# Fitting a nanobody to the Val70 strand of an amidohydrolase

## The target and its site

The target was protein N-terminal glutamine amidohydrolase from Parasitengona, an enzyme that converts glutamine at the start of a protein into glutamate. The chain used here may be one domain of it.

Target sequence: MSVTSFKALSIPNKSDCIYTDEENIWKLCEYIKNTDQLRDCYVVFISNDIQATAVFQSKNGSELNDCLVVWDYHVFLIYAPENEEPMVYDFDTRLPFPCTLREFVIRSLKSESMMRSEYHRLFRVIRGEDYLKSLSSDRSRMRTADGTWIKDPPPYPCILNKDGTNNLDDLISMDKKRCQIGEVINFETFQRLFLKSLVC

The binder was a nanobody of 115 residues. Both chains are numbered sequentially as shown.

Starting nanobody sequence: QVQLVESGGALVQPGGSLRLSCAASGFTLRRLNVRWYRQAPGKEREWVAGMYPVLGIISYEDSVKGRFTISRDDARNTVYLQMNSLKPEDTAVYYCNVDFRGEYWGQGTQVTVSS

In silico complex, binder last:
């Protein structure tokens, strides 16, 4: 007798998740930190060596070309409890929040045969517990050289570790020598790791 | 400062040619989607052409195919729209548009095709 049921993550108030991908995902992890669910969460930085990452079905994409955007990086969360279909929490997607990882791969990431090889994606996969301890961002990427904000910051403070150092660029980088937080994998390995066949 | 600036708009006779430029500062266009839109008086903004380097695609709206050509100069961080065989119905303000951490538009450049 087997009964499995999906139990969605509890979602923080929208007012606490109004800024960058990495901060919003950090806030999601923080909100669930005292639950057993965090242990099955993986924070994913998607980028590539040229920091030009294609994502489809984006709220920021025009309806042309299936709502395609090209970003320097993108961050989402996978909730992958054992014996259940993995779910994606992506604050920028036009797909449901959450959606299945299979739907996300098919519609948002798409096959790499559709794109030129220099744009093929790499994935930094970080356990949710490790992400809570690791992210430290001073929001410097959101300021121009003259100090003007590209996007006005929210009323809540930066997420800084005890050192107060900025490590966001290290997490975005797909160079394993630059940063050892989490594991950097290619799209084929990412799919094998998370898209297991559910065998009867 | 992150900025897109269109230029090259002018008054031209029917059948003439113009080349529009979209120059970026504060970020690199080379790998981004760059699109041209136009807006005629009293009409909604309409897509004209797009360059999608990730997909290796250049696309044109049907009414401009064969007359307009999008290209780029990576050294100058600039995208161009070459407009040939211009018609009075091509009269509009032309805008370039980029998606990168939000949607960016230039101020537009006026193209007028008139006898």
């Amino acid at each position: 007798m087997s009964v499995t049921s999906f139990k969605a993550l509890s979602i923080p108030n929208k007012s606490d998740c109004i800024y960058t991908d990495e901060e919003n995902i950090w806030k999601l992890c923080e909100y669930i930190k005292n639950t057993d669910q965090l242990r099955d969460c993986y924070v994913v930085f998607i980028s590539n060596d040229i920091q030009a990452t294609a994502v489809f079905q984006s709220k920021n994409g025009s309806e042309l070309n299936d709502c395609l955007v090209v970003w320097d990086y993108h961050v989402f969360l996978i909730y992958a409890p054992e014996n259940e279909e993995p779910m994606v929490y992506d604050f920028d997607t036009r797909l449901p929040f959450p959606c299945t990882l299979r739907e996300f791969v098919i519609r948002s990431l798409k096959s790499e045969s559709m794109m030129r090889s220099e744009y093929h994606r790499l994935f930094r996969v970080i356990r949710g517990e490790d992400y809570l301890k690791s992210l430290s961002s001073d929001r410097s990427r959101m300021r121009t050289a003259d100090g003007t904000w590209i996007k006005d910051p929210p009323p809540y403070p930066c997420i800084l570790n005890k050192d107060g150092t900025n490590n966001l660029d290290d997490l975005i980088s797909m160079d394993k020598k630059r940063c050892q937080i989490g594991e950097v994998i290619n799209f084929e390995t990412f799919q094998r790791l998370f898209l297991k066949s559910l065998v009867c | 400062q992150v900025q897109l600036v269109e230029s090259g708009g002018a008054l031209v006779q029917p059948g003439g040619s113009l080349r529009l430029s979209c120059a970026a500062s504060g970020f690199t266009l080379r790998r981004l989607n760059v699109r041209w839109y136009r807006q005629a008086p009293g009409k909604e903004r309409e897509w004209v052409a797009g360059m999608y380097p990730v997909l290796g695609i250049i696309s044109y709206e049907d009414s401009v195919k064969g007359r307009f050509t999008i290209s780029r100069d990576d050294a100058r961080n600039t995208v161009y729209l070459q407009m040939n065989s211009l018609k009075p119905e091509d009269t509009a303000v032309y805008y370039c548009n980029v998606d990168f951490r939000g949607e960016y538009w230039g101020q537009g450049t006026q193209v007028t095709v008139s006898s």

Every structure, and every statement about binding, came from computation; nothing here was measured at the bench.

The site centered on a target strand carrying Leu68 and Val70, flanked by Ala54 on another strand and Tyr119 on a helix. Polar loops bordered this greasy surface, with Asn65 on one side, Asp72 on another and Arg116 near the helix.

In the starting model, binder Arg31 and Leu32 in CDR1 lay against Tyr119 and Val70. In CDR2, Tyr52 hydrogen-bonded to Asn65, Val54 sat near Val70 and Tyr119, and Leu55 met Leu68. In CDR3, Arg101 formed salt bridges with Asp21 and Asp72, beside Phe100. That was the first parent sequence.

## CDR2, from Arg116 to Asn65

The first mutant carried Gly56 to Ser on the binder, and its predicted affinity roughly matched that of the parent sequence, which was kept. Gly56 had only grazed the target's Arg116, and Ser56 did the same. Elsewhere, the side chain of binder Asn33 gained a hydrogen bond to the backbone of Leu68. Swapping one very small residue for another probably changed too little to matter.

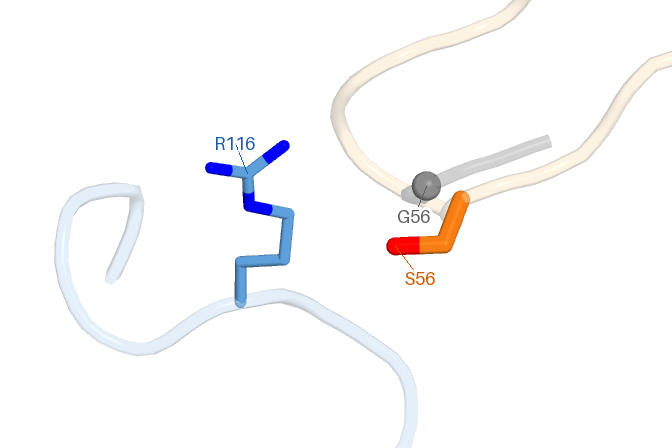
Close-up of Gly56 to Ser beside target Arg116, with the old side chain in gray, the new one in orange and the target's residue in blue. Each close-up shows one of several predicted models, with close polar atoms joined by dashes; some don't hold up in repeat predictions, and the text doesn't count them.

The mutation Pro53 to Lys was predicted to weaken binding to the target, so the parent sequence stayed. Pro53 had touched Arg116 and Tyr119 lightly. The model could not place Lys53 with confidence, so its contacts are unknown. A likely difficulty was a second positive charge close to the target's Arg116.

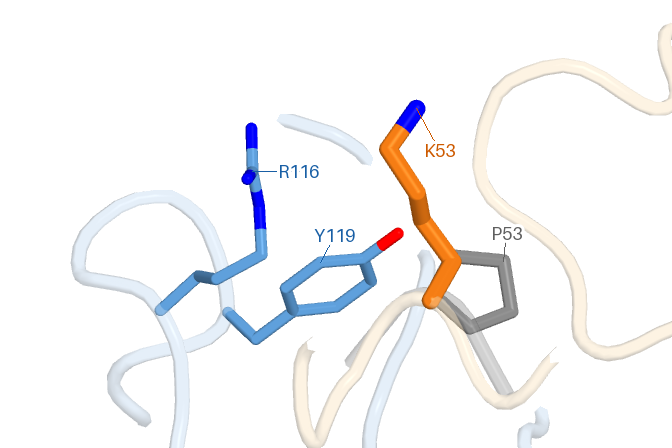
Close-up of Pro53 to Lys, with target residues Arg116 and Tyr119.

Predicted affinity for the mutant with Tyr52 to Trp and Leu55 to Phe went down, and the parent sequence was retained. Tyr52 had bonded to Asn65 while Leu55 lay on Leu68; neither replacement was positioned reliably. Trp is bulkier than Tyr and lacks its hydroxyl, which may have suited Asn65 less well, but the pair cannot show which mutation mattered.

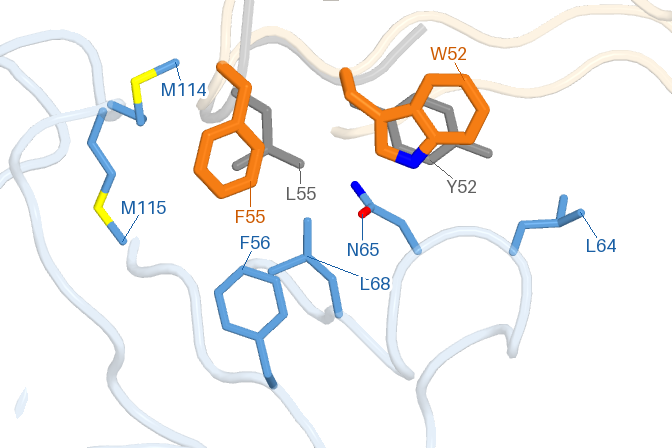
Close-up of Tyr52 to Trp and Leu55 to Phe, with target residues Phe56, Leu64, Asn65, Leu68, Met114 and Met115.

Judged against the parent sequence, the Tyr52 to Arg mutant's modelled hold on the target was much looser, and it was not carried forward. Here Tyr52 changed alone, putting its contact with Asn65 at stake. No dependable placement emerged for Arg52. Arg has neither the aromatic ring nor the neutral character of Tyr, a plausible reason for the large drop.

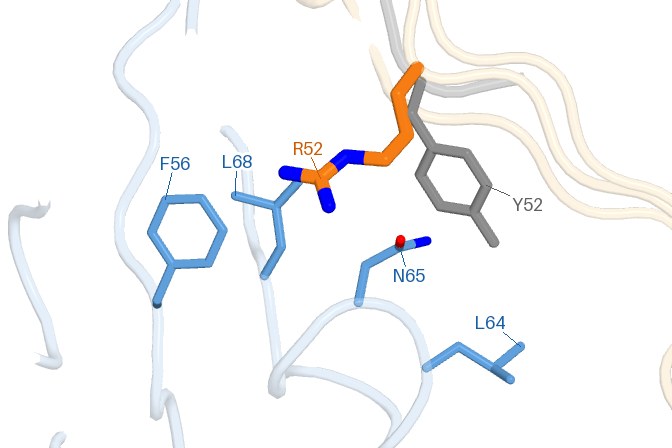
Close-up of Tyr52 to Arg, laid onto the earlier design's pose, with target residues Phe56, Leu64, Asn65 and Leu68.

## CDR1 and CDR3 along the strand

Carrying Leu32 to Tyr and Arg101 to Pro, the binder was predicted to bind far worse than the parent sequence, which remained in place. Leu32 had covered Val70, while Arg101 had bridged Asp21 and Asp72 and hydrogen-bonded to the backbone of Tyr73. The new residues had no trustworthy position. Pro cannot supply the positive charge that faced those acids, which probably hurt, though the effect of Tyr32 was not separated.

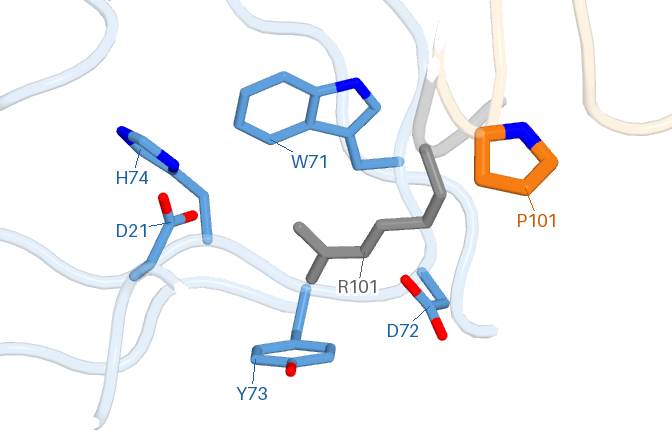
Close-up of Arg101 to Pro, laid onto the earlier design's pose, with target residues Asp21, Trp71, Asp72, Tyr73 and His74.

The next mutant had Asn33 to Arg in CDR1; its predicted affinity was sharply decreased relative to the parent sequence, which stayed. Asn33 had sat lightly against Leu68, Val69 and Val70. Where Arg33 would settle was unclear. A long, charged side chain was probably a poor match for that hydrophobic stretch.

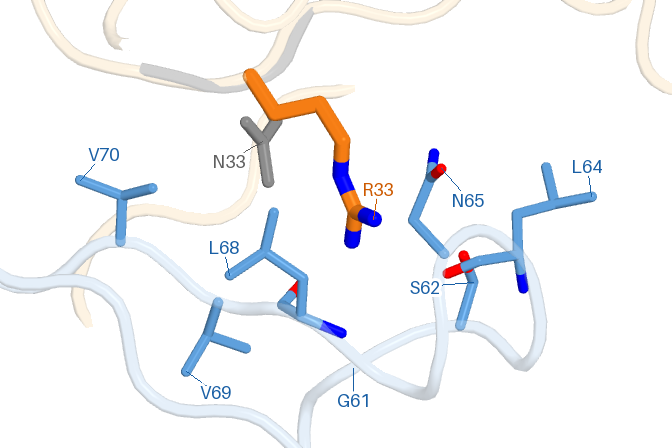
Close-up of Asn33 to Arg, laid onto the earlier design's pose, with target residues Gly61, Ser62, Leu64, Asn65, Leu68, Val69 and Val70.

Together, Pro53 to Ile and Arg101 to His were predicted to weaken binding to the target severely, and the parent sequence was kept. Pro53 had made only light contact with Arg116 and Tyr119, whereas Arg101 held the salt bridges to Asp21 and Asp72. The modelled contacts of the replacements were too uncertain to read. His is shorter than Arg and often uncharged, so a weakened charge pairing is a reasonable suspicion, but Ile53 could have contributed.

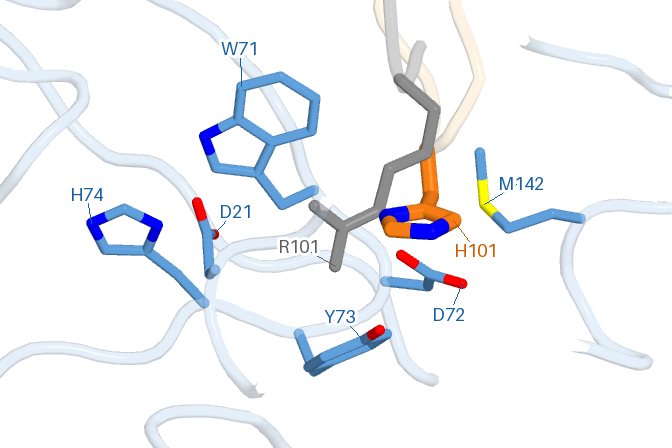
Close-up of Arg101 to His, with target residues Asp21, Trp71, Asp72, Tyr73, His74 and Met142.

Predicted affinity for the Pro53 to Arg mutant went down by a large margin, leaving the parent sequence unchanged. This was again the spot beside the target's Arg116 and Tyr119, and again the new side chain could not be located confidently. As with Lys, like charges facing each other may explain the loss.

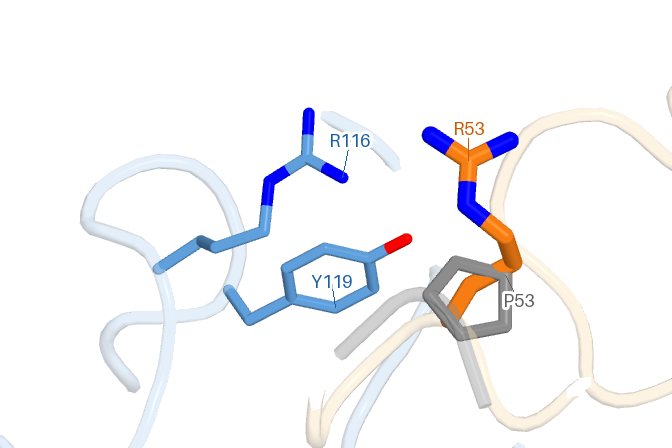
Close-up of Pro53 to Arg, with target residues Arg116 and Tyr119.

## CDR1 beside Tyr119

Judged against the parent sequence, the mutant with Arg31 to Tyr and Glu103 to Gln had a firmer predicted hold on the target, and it became the new parent sequence. Tyr31 kept Arg31's neighbors, Ile50, Ala52 and Tyr119, and its backbone added a hydrogen bond to Tyr119. In CDR3, Glu103 had no steady contact, while the side chain of Gln103 hydrogen-bonded to the backbone of Asn60. An aromatic residue probably suited the neighbors of position 31 better than a charged one, but the two mutations were not tested apart.

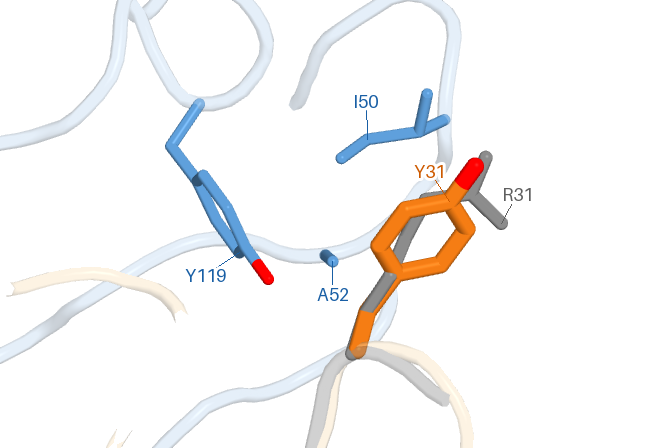
Close-up of Arg31 to Tyr, with target residues Ile50, Ala52 and Tyr119.

Carrying Leu32 to Gln, the binder was predicted to bind about as well as the parent sequence, which was retained. Gln32 still lay against Val70, and its side chain gained a hydrogen bond to that residue's backbone. Meanwhile, the backbone hydrogen bonds from Tyr31 to Tyr119 and between Val54 and Arg116 disappeared. These gains and losses may have roughly canceled.

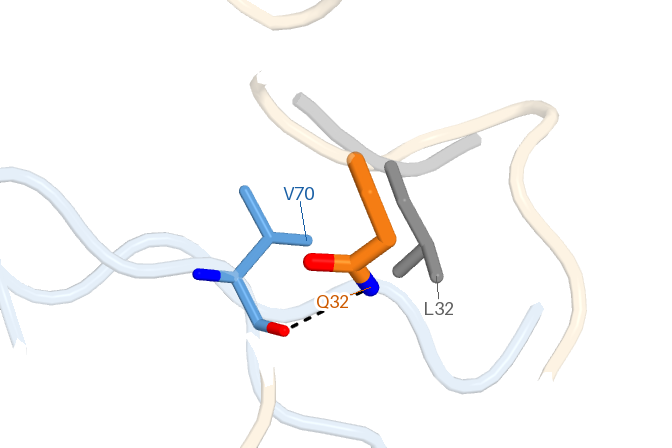
Close-up of Leu32 to Gln, with target residue Val70.

## CDR2 around Leu68

The next mutant combined Leu55 to Lys with Tyr104 to Arg, and its predicted affinity was greatly decreased relative to the parent sequence, which stayed. Leu55 had rested on Leu68; Lys55 moved to Phe56 and Met114 instead. Tyr104 had only brushed Ile150, and Arg104 had no steady partner. Val54 also lost its contact with Val70. A charged Lys among hydrophobic residues was probably costly, although Arg104 may have played a part.

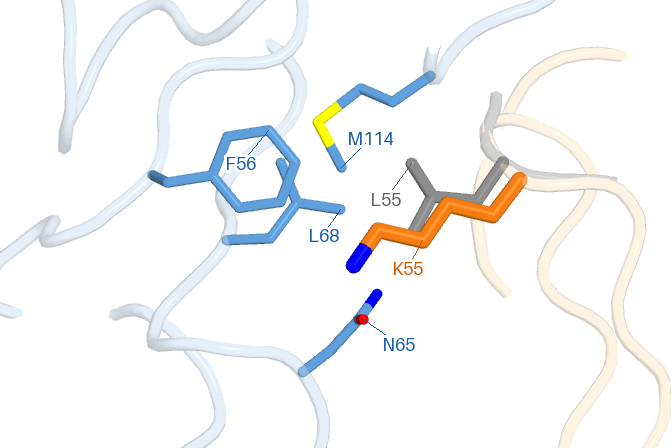
Close-up of Leu55 to Lys, with target residues Phe56, Asn65, Leu68 and Met114.

The mutations Tyr52 to Asn and Leu55 to Phe were predicted to weaken binding to the target substantially, so the parent sequence was kept. Asn52 retained only a faint contact with Asn65 and Leu68, without Tyr52's hydrogen bond. Phe55 left Leu68 for Phe56, Met114 and Met115, while Val54 moved off Val70. Asn is much smaller than Tyr and may have covered this edge poorly, but the pair does not isolate its effect.

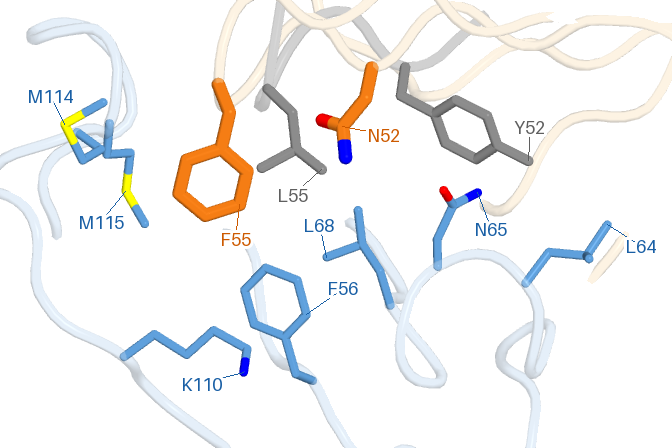
Close-up of Tyr52 to Asn and Leu55 to Phe, with target residues Phe56, Leu64, Asn65, Leu68, Lys110, Met114 and Met115.

Predicted affinity for the mutant with Pro53 to Leu and Leu55 to Arg went down steeply, and the parent sequence remained. Pro53 had skimmed Arg116 and Tyr119, and Leu55 had covered Leu68. The model gave no reliable contacts for either new residue. Arg55 would bring charge to a hydrophobic spot, much as Lys55 did, though Leu53 might share the blame.

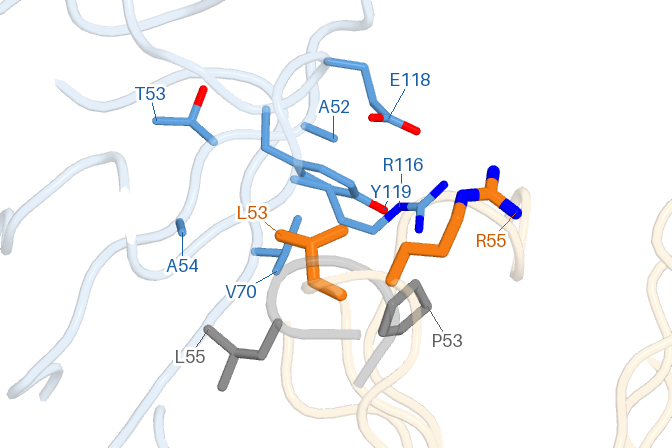
Close-up of Pro53 to Leu and Leu55 to Arg, laid onto the earlier design's pose, with target residues Ala52, Thr53, Ala54, Val70, Arg116, Glu118 and Tyr119.

## CDR3 over Val69, and back to CDR2

Judged against the parent sequence, the Asp99 to Val mutant had a firmer predicted hold on the target and took over as the parent sequence. Asp99 had rested against Val69; Val99 covered both Val69 and Trp71. Binder Arg35 also gained a hydrogen bond to Ser62. Replacing a charged side chain with a hydrophobic one probably suited these neighbors.

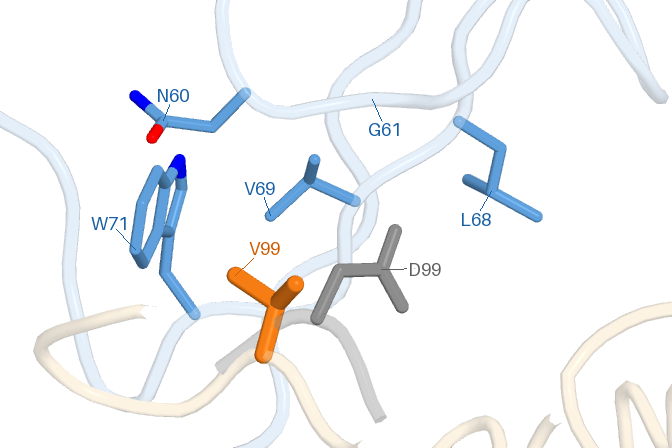
Close-up of Asp99 to Val, with target residues Asn60, Gly61, Leu68, Val69 and Trp71.

Carrying Tyr52 to Asn and Leu55 to Phe, now on the updated parent sequence, the binder was predicted to bind far worse than that parent, which was kept. Tyr52 had been resting on Asn65 and Leu55 on Leu68. This time neither replacement could be placed with confidence. The loss of Tyr52's size and aromatic ring remains a plausible cause, still not separated from the change at position 55.

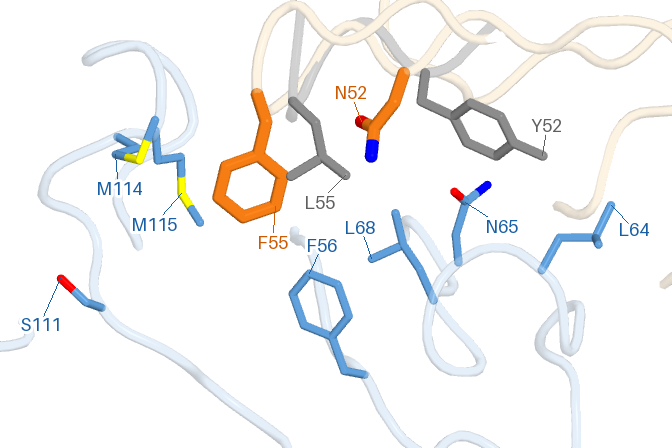
Close-up of Tyr52 to Asn and Leu55 to Phe on the updated parent, with target residues Phe56, Leu64, Asn65, Leu68, Ser111, Met114 and Met115.

The next mutant paired Leu55 to Phe with Ile57 to Thr, and its predicted affinity increased relative to the parent sequence, which it replaced. Phe55 kept Leu68 and added Phe56 and Met114. Ile57 had touched Asn65 only slightly, and Thr57 had no steady contact. Arg35 now reached Leu64 and Asn65, and Val99 paired with Val70 through their backbones, while Gln103 lost its bond to Asn60. The larger aromatic side chain probably filled the hydrophobic surface better, but Thr57's share is unknown.

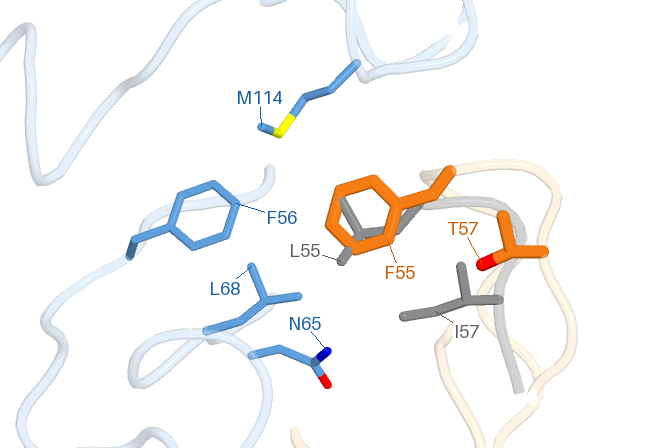
Close-up of Leu55 to Phe and Ile57 to Thr, with target residues Phe56, Asn65, Leu68 and Met114.

Tyr31 to Gln and Phe100 to Met were together predicted to weaken binding to the target heavily, so the parent sequence stood. Gln31 kept contact with Ile50 and Tyr119, including the backbone hydrogen bond. Phe100 had lain firmly on Val70 and Asp72, whereas Met100 made only loose contacts there. The backbone pairings of Val99 and Arg101 with Val70 also vanished. Losing two aromatic rings may have hurt, but the pair does not divide the cost.

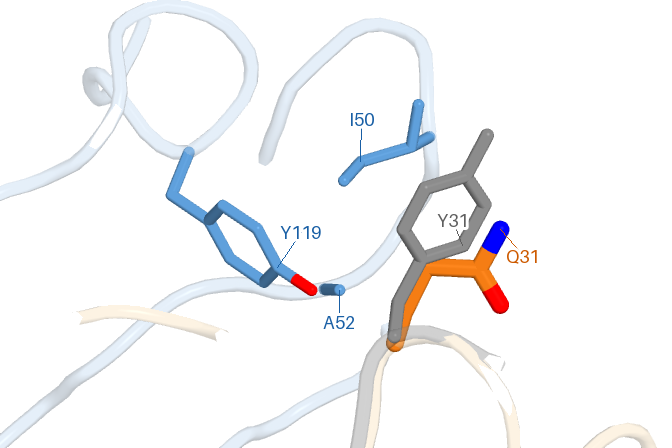
Close-up of Tyr31 to Gln, with target residues Ile50, Ala52 and Tyr119.

## What this target wants from a binder

The best design overall was the mutant that introduced Phe55 and Thr57, which also carried Tyr31, Val99 and Gln103. It was predicted to bind far better than the starting nanobody, with a confidently modelled interface.

Final nanobody sequence: QVQLVESGGALVQPGGSLRLSCAASGFTLRYLNVRWYRQAPGKEREWVAGMYPVFGTISYEDSVKGRFTISRDDARNTVYLQMNSLKPEDTAVYYCNVVFRGQYWGQGTQVTVSS

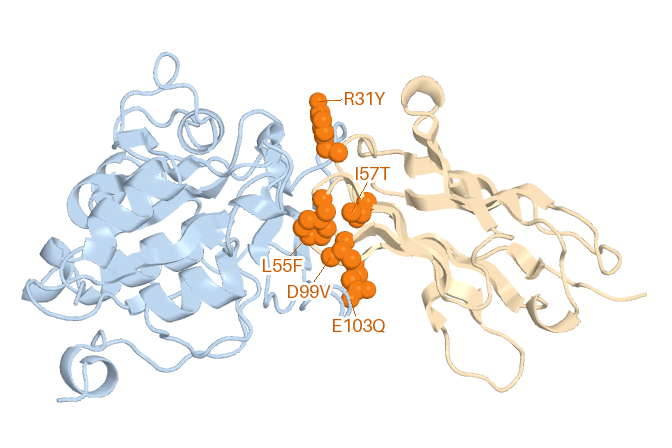
The whole final complex, with the target in pale blue, the binder in pale orange and the side chains that differ from the start as orange spheres.

The predictions favored a binder that covers the target's hydrophobic strands and keeps its charge for the acidic edge. At position 99, a hydrophobic side chain was preferred to an acid beside Val69, the clearest gain because that mutation was tested alone. At position 55, Phe appeared in a favored pair and reached Phe56, Leu68 and Met114; Lys and Arg appeared only in pairs that did badly. Phe55 also did poorly whenever Tyr52 was changed with it, so its benefit may depend on its surroundings.

Position 52 favored Tyr against Asn65. Arg was much worse there on its own, and Trp and Asn fell short in combinations. Position 31 seemed to favor an aromatic residue near Ile50 and Tyr119, although Tyr and Gln were each tested only alongside another mutation. Position 32 tolerated either Leu or Gln over Val70.

In CDR3, keeping Arg101 opposite Asp72 looked prudent, as did keeping Phe100 over Val70, but changes at both positions were tested only in pairs.

The predictions advised against positive charge at position 53, close to the target's Arg116, and against Arg at position 33, over the hydrophobic strand. Pro53 was the safest choice seen: Lys and Arg each lowered predicted affinity alone, and Ile and Leu did no better in pairs. Position 56 accepted Gly or Ser about equally.